Substitutions in a 68-residue minibinder against a DUF4154 domain-containing protein

The target was a bacterial DUF4154 domain-containing protein.

Target sequence: MAVVDGQSGAKSRARNCAIALFAVANVLAMALAQNYKEAEVKAAFLYHFTGYVEWPDSAFESNSSPFVIGVLGKSEVHSSLQSVVRGKDWHGRAFVVKRVDTAKEMRECHVLFVAGAEAKRLPQILEILDDAPVLTVGESEGFAQKGGMINFFIEQNRVRFEINPDAAKRAHLTISSKLLNLARVVRQ

Starting binder sequence: SKEQERALLEISLVAKIRLYEANDMLKKGVESDGKVSKNERYWIKILKKDMRATKKQIEEIEEKLANL

Predicted structure:
Amino acid sequence: MAVVDGQSGAKSRARNCAIALFAVANVLAMALAQNYKEAEVKAAFLYHFTGYVEWPDSAFESNSSPFVIGVLGKSEVHSSLQSVVRGKDWHGRAFVVKRVDTAKEMRECHVLFVAGAEAKRLPQILEILDDAPVLTVGESEGFAQKGGMINFFIEQNRVRFEINPDAAKRAHLTISSKLLNLARVVRQ
Amino acid sequence: SKEQERALLEISLVAKIRLYEANDMLKKGVESDGKVSKNERYWIKILKKDMRATKKQIEEIEEKLANL
């Protein structure tokens, strides 16, 4: 009985391997594109939040000192932020976008974006900042409930945000009521 | 391939639409009560400029998709 010869079986397995490799490549491409899409939107929000928040004069060393946006952890938001702020200023101050890691670097920020992988460090980050006027922004469940000020989340395939206004108030940051109206407000 | 090019263009299109929507939401939020401060007018000008640039990018992607 001539069943399936070895050549027929080999062609079928080779085709199935090619199909599986193609499927994996497409899943990876979709995941990368989703991450890139979200990071670009988050960077735009981070930049525009700076127009809805007031920092006390004490947050600035001089009339010419820069407006600092720090990124804690590895994130595509860093490169997207650099692109978004290029050629722009904050009330005459140059934007500086930088990766940060040390306590000193975190306290020097006006905005601190905490990448999702660093979310477990939030208690330590809040202790380091000690209510310094640094706008803390995260992208992980519970960030705002645990004392962060702004947190990104996904709703209906859109980037949305929640705000803990009490946390911002403790740090002497004033958030526009118009921004609060766009947010899911979190009370501690 | 044309299939791969189409997929990348469609992904880029969604990304730019989401960016446009995010900026539009912020702009409309500032304008919601009709009382626009001098600082808010400054930031709305920046938002409008960014939205125009993004709209142009959307149109460029749509044209590329139409020509595949």
């Amino acid at each position: 009985m001539a069943v399936v010869d070895g050549q027929s079986g080999a062609k079928s397995r080779a085709r199935n391997c090619a199909i599986a490799l193609f499927a994996v490549a497409n899943v990876l491409a979709m995941a990368l594109a989703q991450n890139y899409k979200e990071a670009e939107v988050k960077a735009a929000f981070l930049y525009h939040f700076t127009g809805y928040v007031e920092w006390p004069d004490s947050a600035f060393e001089s009339n010419s000192s820069p407006f600092v946006i720090g990124v804690l952890g590895k994130s595509e938001v860093h490169s997207s932020l650099q692109s978004v702020v290029r050629g722009k200023d904050w009330h005459g101050r140059a934007f500086v976008v930088k990766r940060v890691d040390t306590a000193k670097e975190m306290r020097e920020c006006h905005v601190l974006f905490v990448a999702g992988a660093e979310a477990k460090r939030l208690p330590q980050i809040l202790e380091i900042l000690d209510d310094a006027p640094v706008l803390t922004v995260g992208e992980s469940e519970g960030f705002a409930q645990k004392g962060g000020m702004i947190n990104f989340f996904i709703e209906q395939n859109r980037v949305r945000f929640e705000i803990n206004p009490d946390a911002a108030k403790r740090a002497h940051l004033t958030i526009s009521s118009k921004l609060l109206n766009l947010a899911r407000v979190v009370r501690q | 391939s044309k299939e791969q090019e189409r997929a990348l263009l469609e992904i880029s299109l969604v990304a730019k639409i989401r960016l446009y929507e995010a900026n539009d939401m912020l702009k409309k939020g500032v304008e919601s009560d009709g009382k626009v401060s001098k600082n808010e007018r400054y930031w709305i000008k920046i938002l409008k400029k960014d939205m125009r640039a993004t709209k142009k990018q959307i149109e460029e992607i749509e044209e590329k998709l139409a020509n595949l």

All structures and all effects on binding described here were computed by a structure prediction model; none was measured in a laboratory.

1. Design 1 carried one substitution in the middle of the binder's first helix, L19→H. Predicted binding was stronger than for the starting design, and H19 was carried forward. L19 had packed against the target's E40. H19 packed against both E40 and A44 of the target and also hydrogen-bonded to E40, probably because histidine offers a polar ring where leucine offers only hydrocarbon.

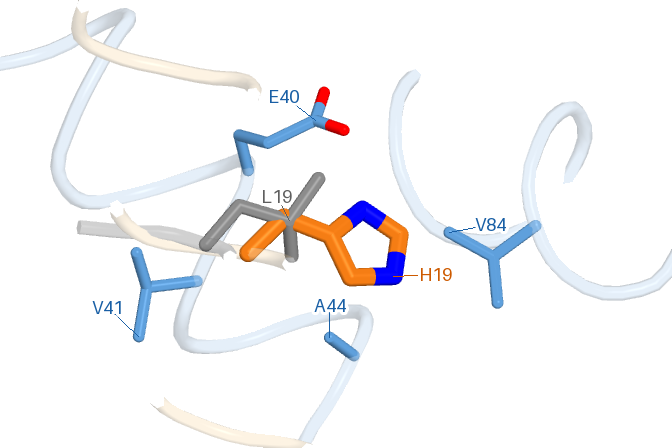
Close-up of L19→H, with the old side chain in gray, the new one in orange and the target's residues, including E40, V41 and A44, in blue. Here and below, any dashes link polar atoms that lie close in one sampled model; the text counts only contacts that most of the models share.

2. Design 2 combined A15→Q in the first helix with I46→L and L47→V in the second. The modelled interface deteriorated greatly, and the best design so far was kept. In that design A15 packed on the target's Y36, K37 and E40, I46 on Y47, and L47 on H48. The model gave no reliable placement for the variant, so its new contacts cannot be read. The smaller side chain at 47 may have filled its site less well, but the three changes were not separated.

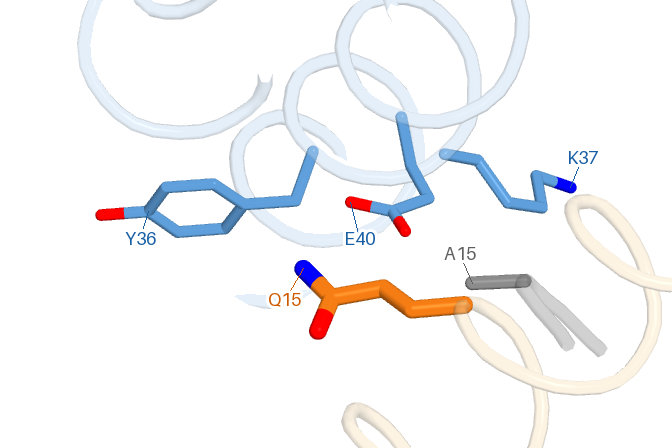
Close-up of A15→Q beside the target's Y36, K37 and E40.

3. Design 3 changed R18→E in the first helix, D33→I in the loop and E40→L in the second helix. It was predicted to bind far more weakly and was set aside. R18 had packed on the target's R158, despite the like charges, while the binder's D33 and E40 had both formed salt bridges with the target's K178. No trustworthy pose emerged for the variant. Replacing two acids near a lysine with hydrocarbon side chains plausibly contributed, although R18→E changed at the same time.

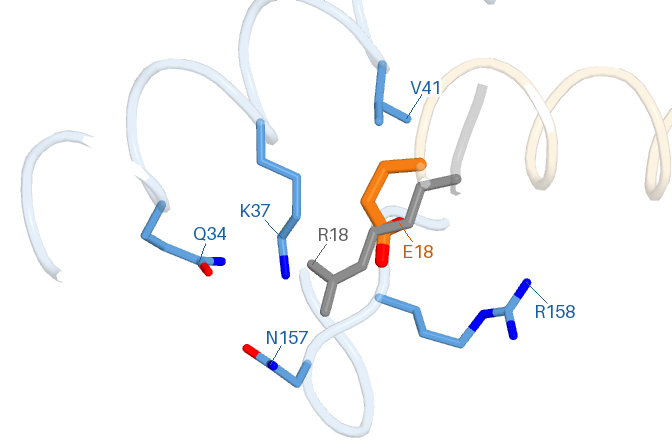
Close-up of R18→E, with the target's K37, N157 and R158 among the residues drawn.

4. Design 4 brought together A15→M in the first helix and N39→V and E40→I in the second. Predicted binding was much weaker, so none of the three was kept. N39 had used its side chain to hydrogen-bond to the backbone of the target's G51, and the binder's E40 had bonded to S176 and K178. Valine and isoleucine cannot make such polar contacts, which may explain part of the loss. The variant's own pose was too uncertain to show what M15 did.

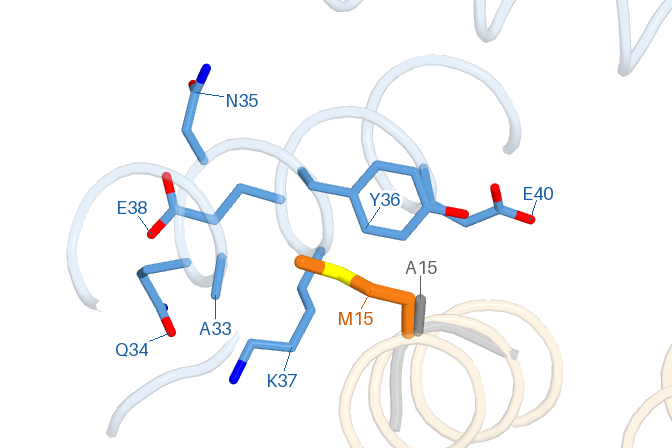
Close-up of A15→M, the variant laid onto the earlier design's pose, with the target's Y36, K37 and E40 among the residues drawn.

5. Design 5 held M25→R and L26→I, near the end of the first helix, and D33→Q in the loop. These substitutions together were predicted to diminish binding severely, and the best design so far stood. M25 had packed on the target's F45 and F161, L26 on F45 and H48, and D33 had paired with K178. A charged arginine probably suits two phenylalanines poorly, but without a dependable pose or separate variants the blame cannot be assigned.

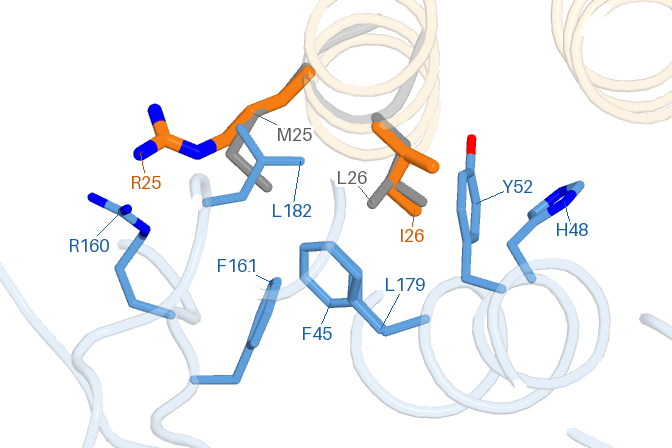
Close-up of M25→R and L26→I, the variant laid onto the earlier design's pose, with the target's F45, H48, Y52 and F161 among the residues drawn.

6. Design 6 paired L26→K with V30→I, both late in the first helix. The modelled interface was far worse, and neither change was retained. L26 had packed on the target's F45 and H48, and V30 on Y52 and K178. The model could not place this variant with confidence. Lysine's charge is a likely poor match for the greasy surface that L26 had covered, though V30→I was not tested apart from it.

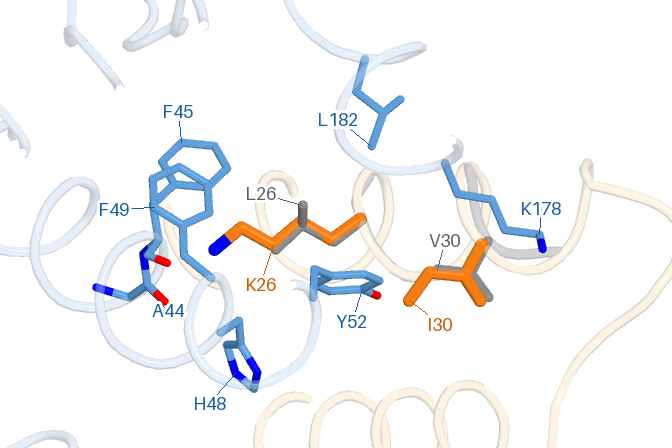
Close-up of L26→K and V30→I, the variant laid onto the earlier design's pose, with the target's F45, H48, Y52 and K178 among the residues drawn.

7. Design 7 joined R18→K in the first helix to D50→S in the second. A large drop in predicted binding followed, and both changes were dropped. R18 had packed on the target's R158, and D50 had hydrogen-bonded to H48. Lysine kept the positive charge at 18, while serine removed the negative charge at 50. With no secure pose, the known contacts do not explain so large a loss.

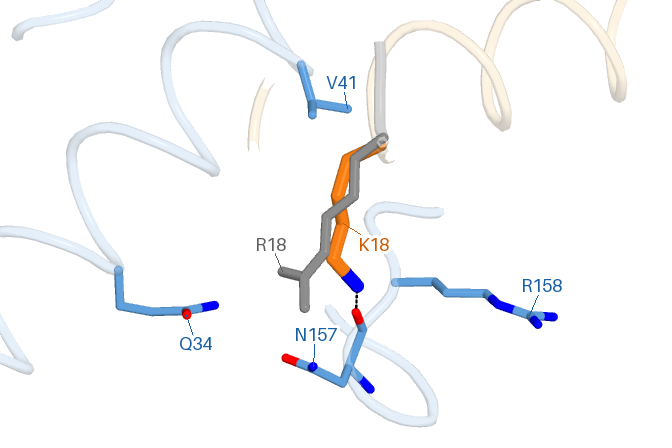
Close-up of R18→K, with the target's Q34, V41, N157 and R158.

8. Design 8 introduced two acids near the start of the first helix, Q4→E and A7→E. Predicted binding improved, and both were carried forward with H19. Neither position had a lasting contact with the target before or after the change, and the backbone hydrogen bond from L26 to the target's Y52 was lost. The contacts therefore give no reason for the gain.

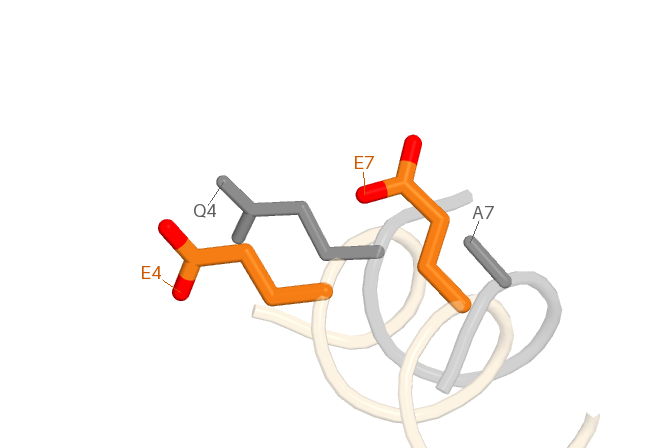
Close-up of Q4→E and A7→E, with no target residue near enough to be drawn.

9. Design 9 carried S12→E, A15→Y and V30→L, all in the first helix. It was predicted to bind more strongly and became the best design so far, with all three changes kept. S12 had made only slight contact with the target's Y36, whereas E12 formed a salt bridge with K37, a sensible match of opposite charges. Y15 packed on the target's Q34, K37 and E38. L30 kept the packing on Y52 and made backbone hydrogen bonds to Y52 and K178. E7, L8 and I11 now reached M30, while H19 lost its hydrogen bond to the target's E40. The gain belongs to the group.

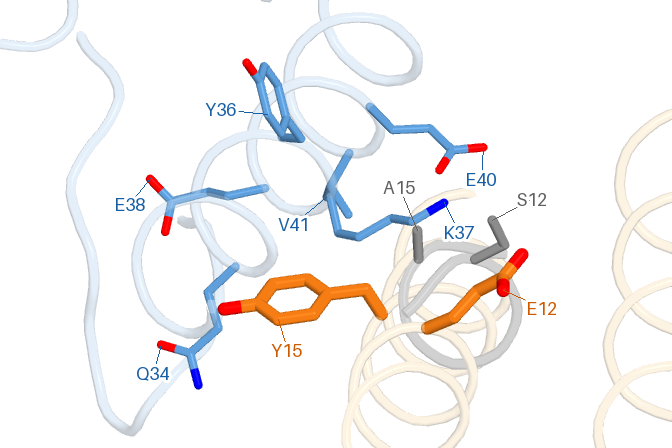
Close-up of S12→E and A15→Y, with the target's Q34, K37 and E38 among the residues drawn.

10. Design 10 combined V14→R and R18→Q in the first helix with I46→M in the second. The modelled interface improved again, and all three substitutions were carried forward. The side chain of R18 had hydrogen-bonded to the backbone of the target's N157 while sitting near the like-charged R158. Q18 bonded to the backbone of both N157 and V159 and still packed on R158; losing the like charge may have helped. R14 only grazed the target's Q34, and M46 packed on K88 where I46 had packed on Y47. No single change can be credited.

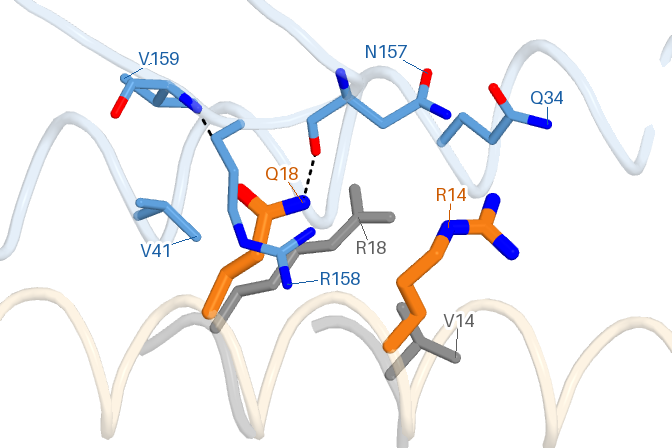
Close-up of V14→R and R18→Q, with the target's Q34, N157, R158 and V159 among the residues drawn.

11. Design 11 tested E7→A and I11→Q in the first helix with E40→D in the second. Predicted binding was essentially unchanged, and the best design so far was kept. A7 still packed on the target's M30. Q11 kept the contacts of I11 with M30, A33 and Q34 and added side-chain hydrogen bonds to the backbone of M30 and Q34. D40 preserved the salt bridge with K178, as expected from its retained negative charge.

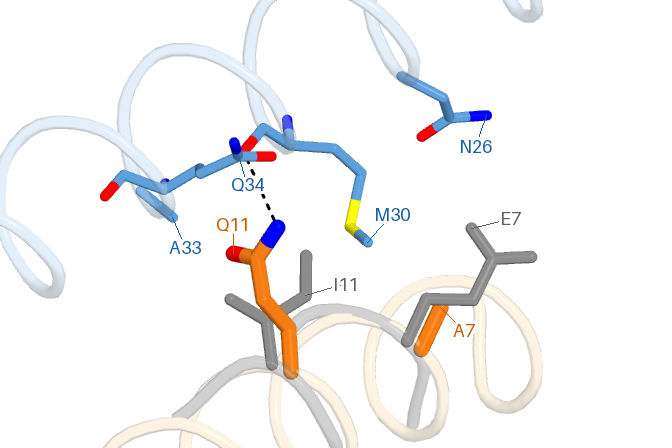
Close-up of E7→A and I11→Q, with the target's N26, M30, A33 and Q34.

12. Design 12 carried E4→Q and E7→M in the first helix and E40→D in the second. The prediction showed no clear difference, so nothing was carried forward. E4 had packed on the target's N26, and Q4 hydrogen-bonded to it instead. M7 packed on M30 as E7 had, and D40 again held K178. This end of the helix seems to accept either polar or greasy side chains.

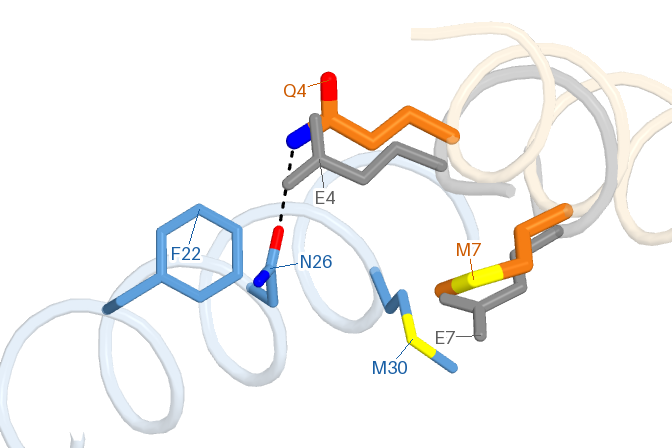
Close-up of E4→Q and E7→M, with the target's F22, N26 and M30.

13. Design 13 altered three positions near the start of the first helix: E4→M, E7→Y and L8→I. Its predicted binding was level with that of the best design so far, which remained in place. M4 packed on the target's N26 and M30, and Y7 stayed on M30, but I8 lost the contact that L8 had made there. The gained and lost contacts may roughly have offset each other.

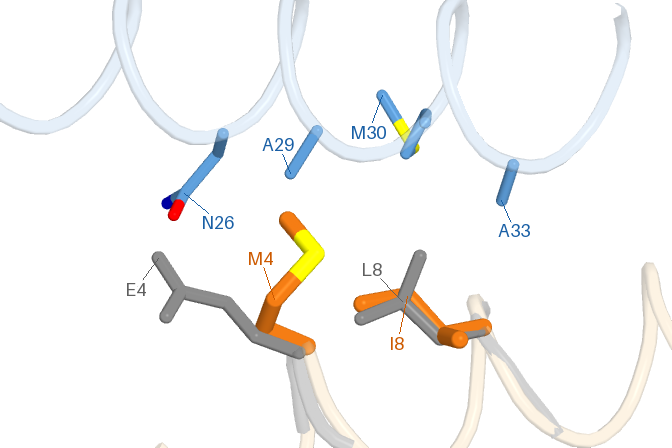
Close-up of E4→M and L8→I, with the target's N26, A29, M30 and A33.

14. Design 14 placed two tryptophans, A22→W in the first helix and D33→W in the loop. Predicted binding fell sharply, and both were discarded. A22 had packed on the target's F45, and D33 had formed a salt bridge with K178. Tryptophan is far larger than alanine and may not have fitted at 22, but D33→W also removed a charge, and no firm pose was available to separate the two.

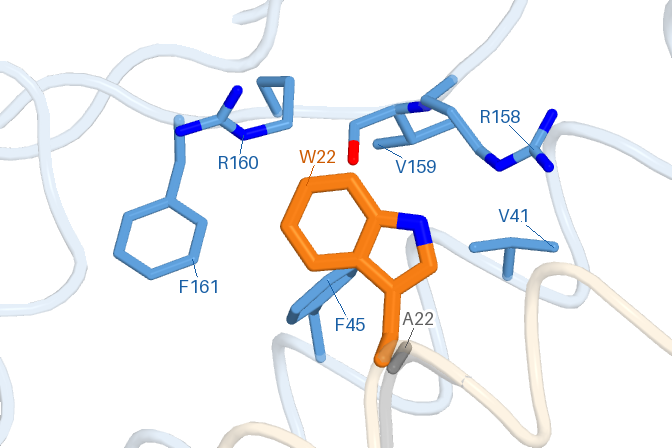
Close-up of A22→W, the variant laid onto the earlier design's pose, with the target's F45, R158 and F161 among the residues drawn.

15. Design 15 combined E7→Q in the first helix, D33→N in the loop and E40→L in the second helix. The modelled interface was much worse, and the best design so far was retained. Q7 still packed on the target's M30. N33 only brushed K178, and L40 packed on it without a salt bridge. Backbone hydrogen bonds from L30 to Y52 and from K35 to K178 also disappeared. Loss of both acids facing K178 is the likeliest reason, though the two were changed together.

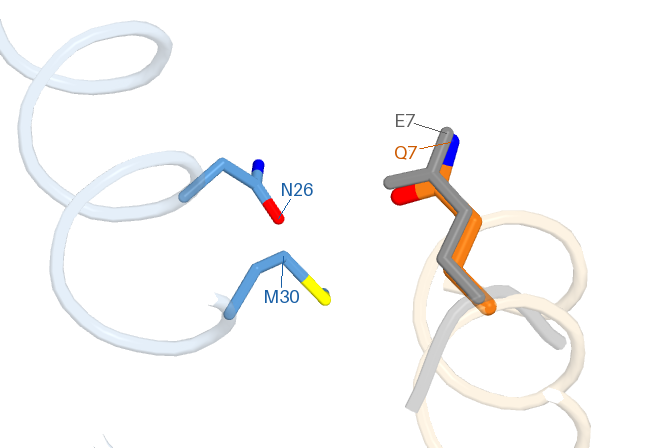
Close-up of E7→Q, with the target's N26 and M30.

16. Design 16 made a single change in the first helix, E21→Q. Predicted binding stayed about the same, and E21 was kept. E21 had formed a salt bridge with the target's R158; the uncharged Q21 made no lasting contact. That salt bridge thus appears to add little to the predicted binding.

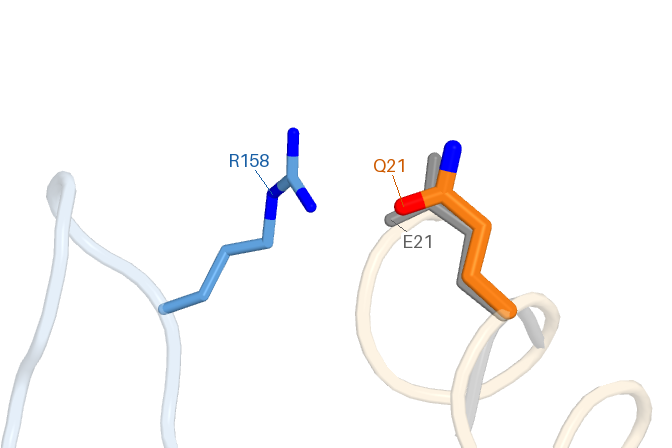
Close-up of E21→Q, with the target's R158.

The best design overall was design 10, predicted to bind far more strongly than the starting design. It carried Q4→E, A7→E, S12→E, V14→R, A15→Y, R18→Q, L19→H, V30→L and I46→M.

Final binder sequence: SKEEERELLEIELRYKIQHYEANDMLKKGLESDGKVSKNERYWIKMLKKDMRATKKQIEEIEEKLANL

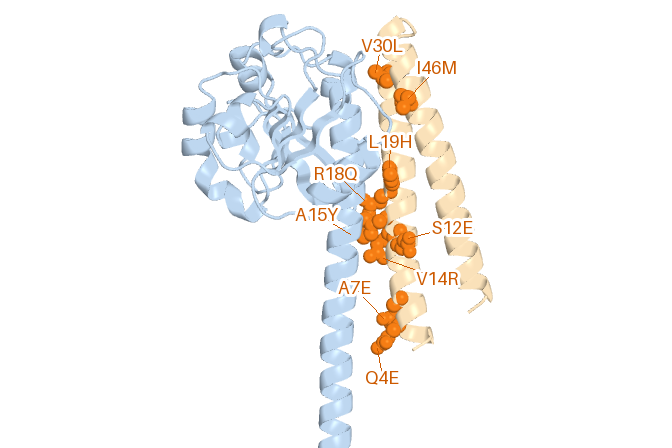
The whole final complex, with the target in pale blue, the binder in pale orange and the side chains that differ from the starting design as orange spheres.

What this target wants from a binder, as far as the predictions show, is a first helix with a greasy face and acids placed opposite its lysines. Around the target's F45, H48 and Y52, they favored a small A22 and hydrophobic M25, L26 and L30; designs with tryptophan at 22, arginine at 25 or lysine at 26 fared far worse, always alongside another change. Near K178, they favored acids at 33 and 40. Aspartate served as well as glutamate at 40, while every design that lost the acid at either position did much worse, again never in isolation.

Along the middle of the helix, E12 facing K37, Y15 and the neutral Q18 beside R158 all arrived in improved groups, whereas glutamine or methionine at 15 and lysine or glutamate at 18 appeared only in poor ones. H19 was the one improvement tested alone. Positions 4, 7 and 11 tolerated varied side chains, and E21 could lose its charge without a clear penalty. In the second helix, L47 and D50, both at H48, are best kept, since the designs that changed them were much weaker; W43, which packed on Y47, G51 and W90, was never varied. The predictions advise against placing charge on the greasy patch, adding great bulk at 22 or removing the acids near K178.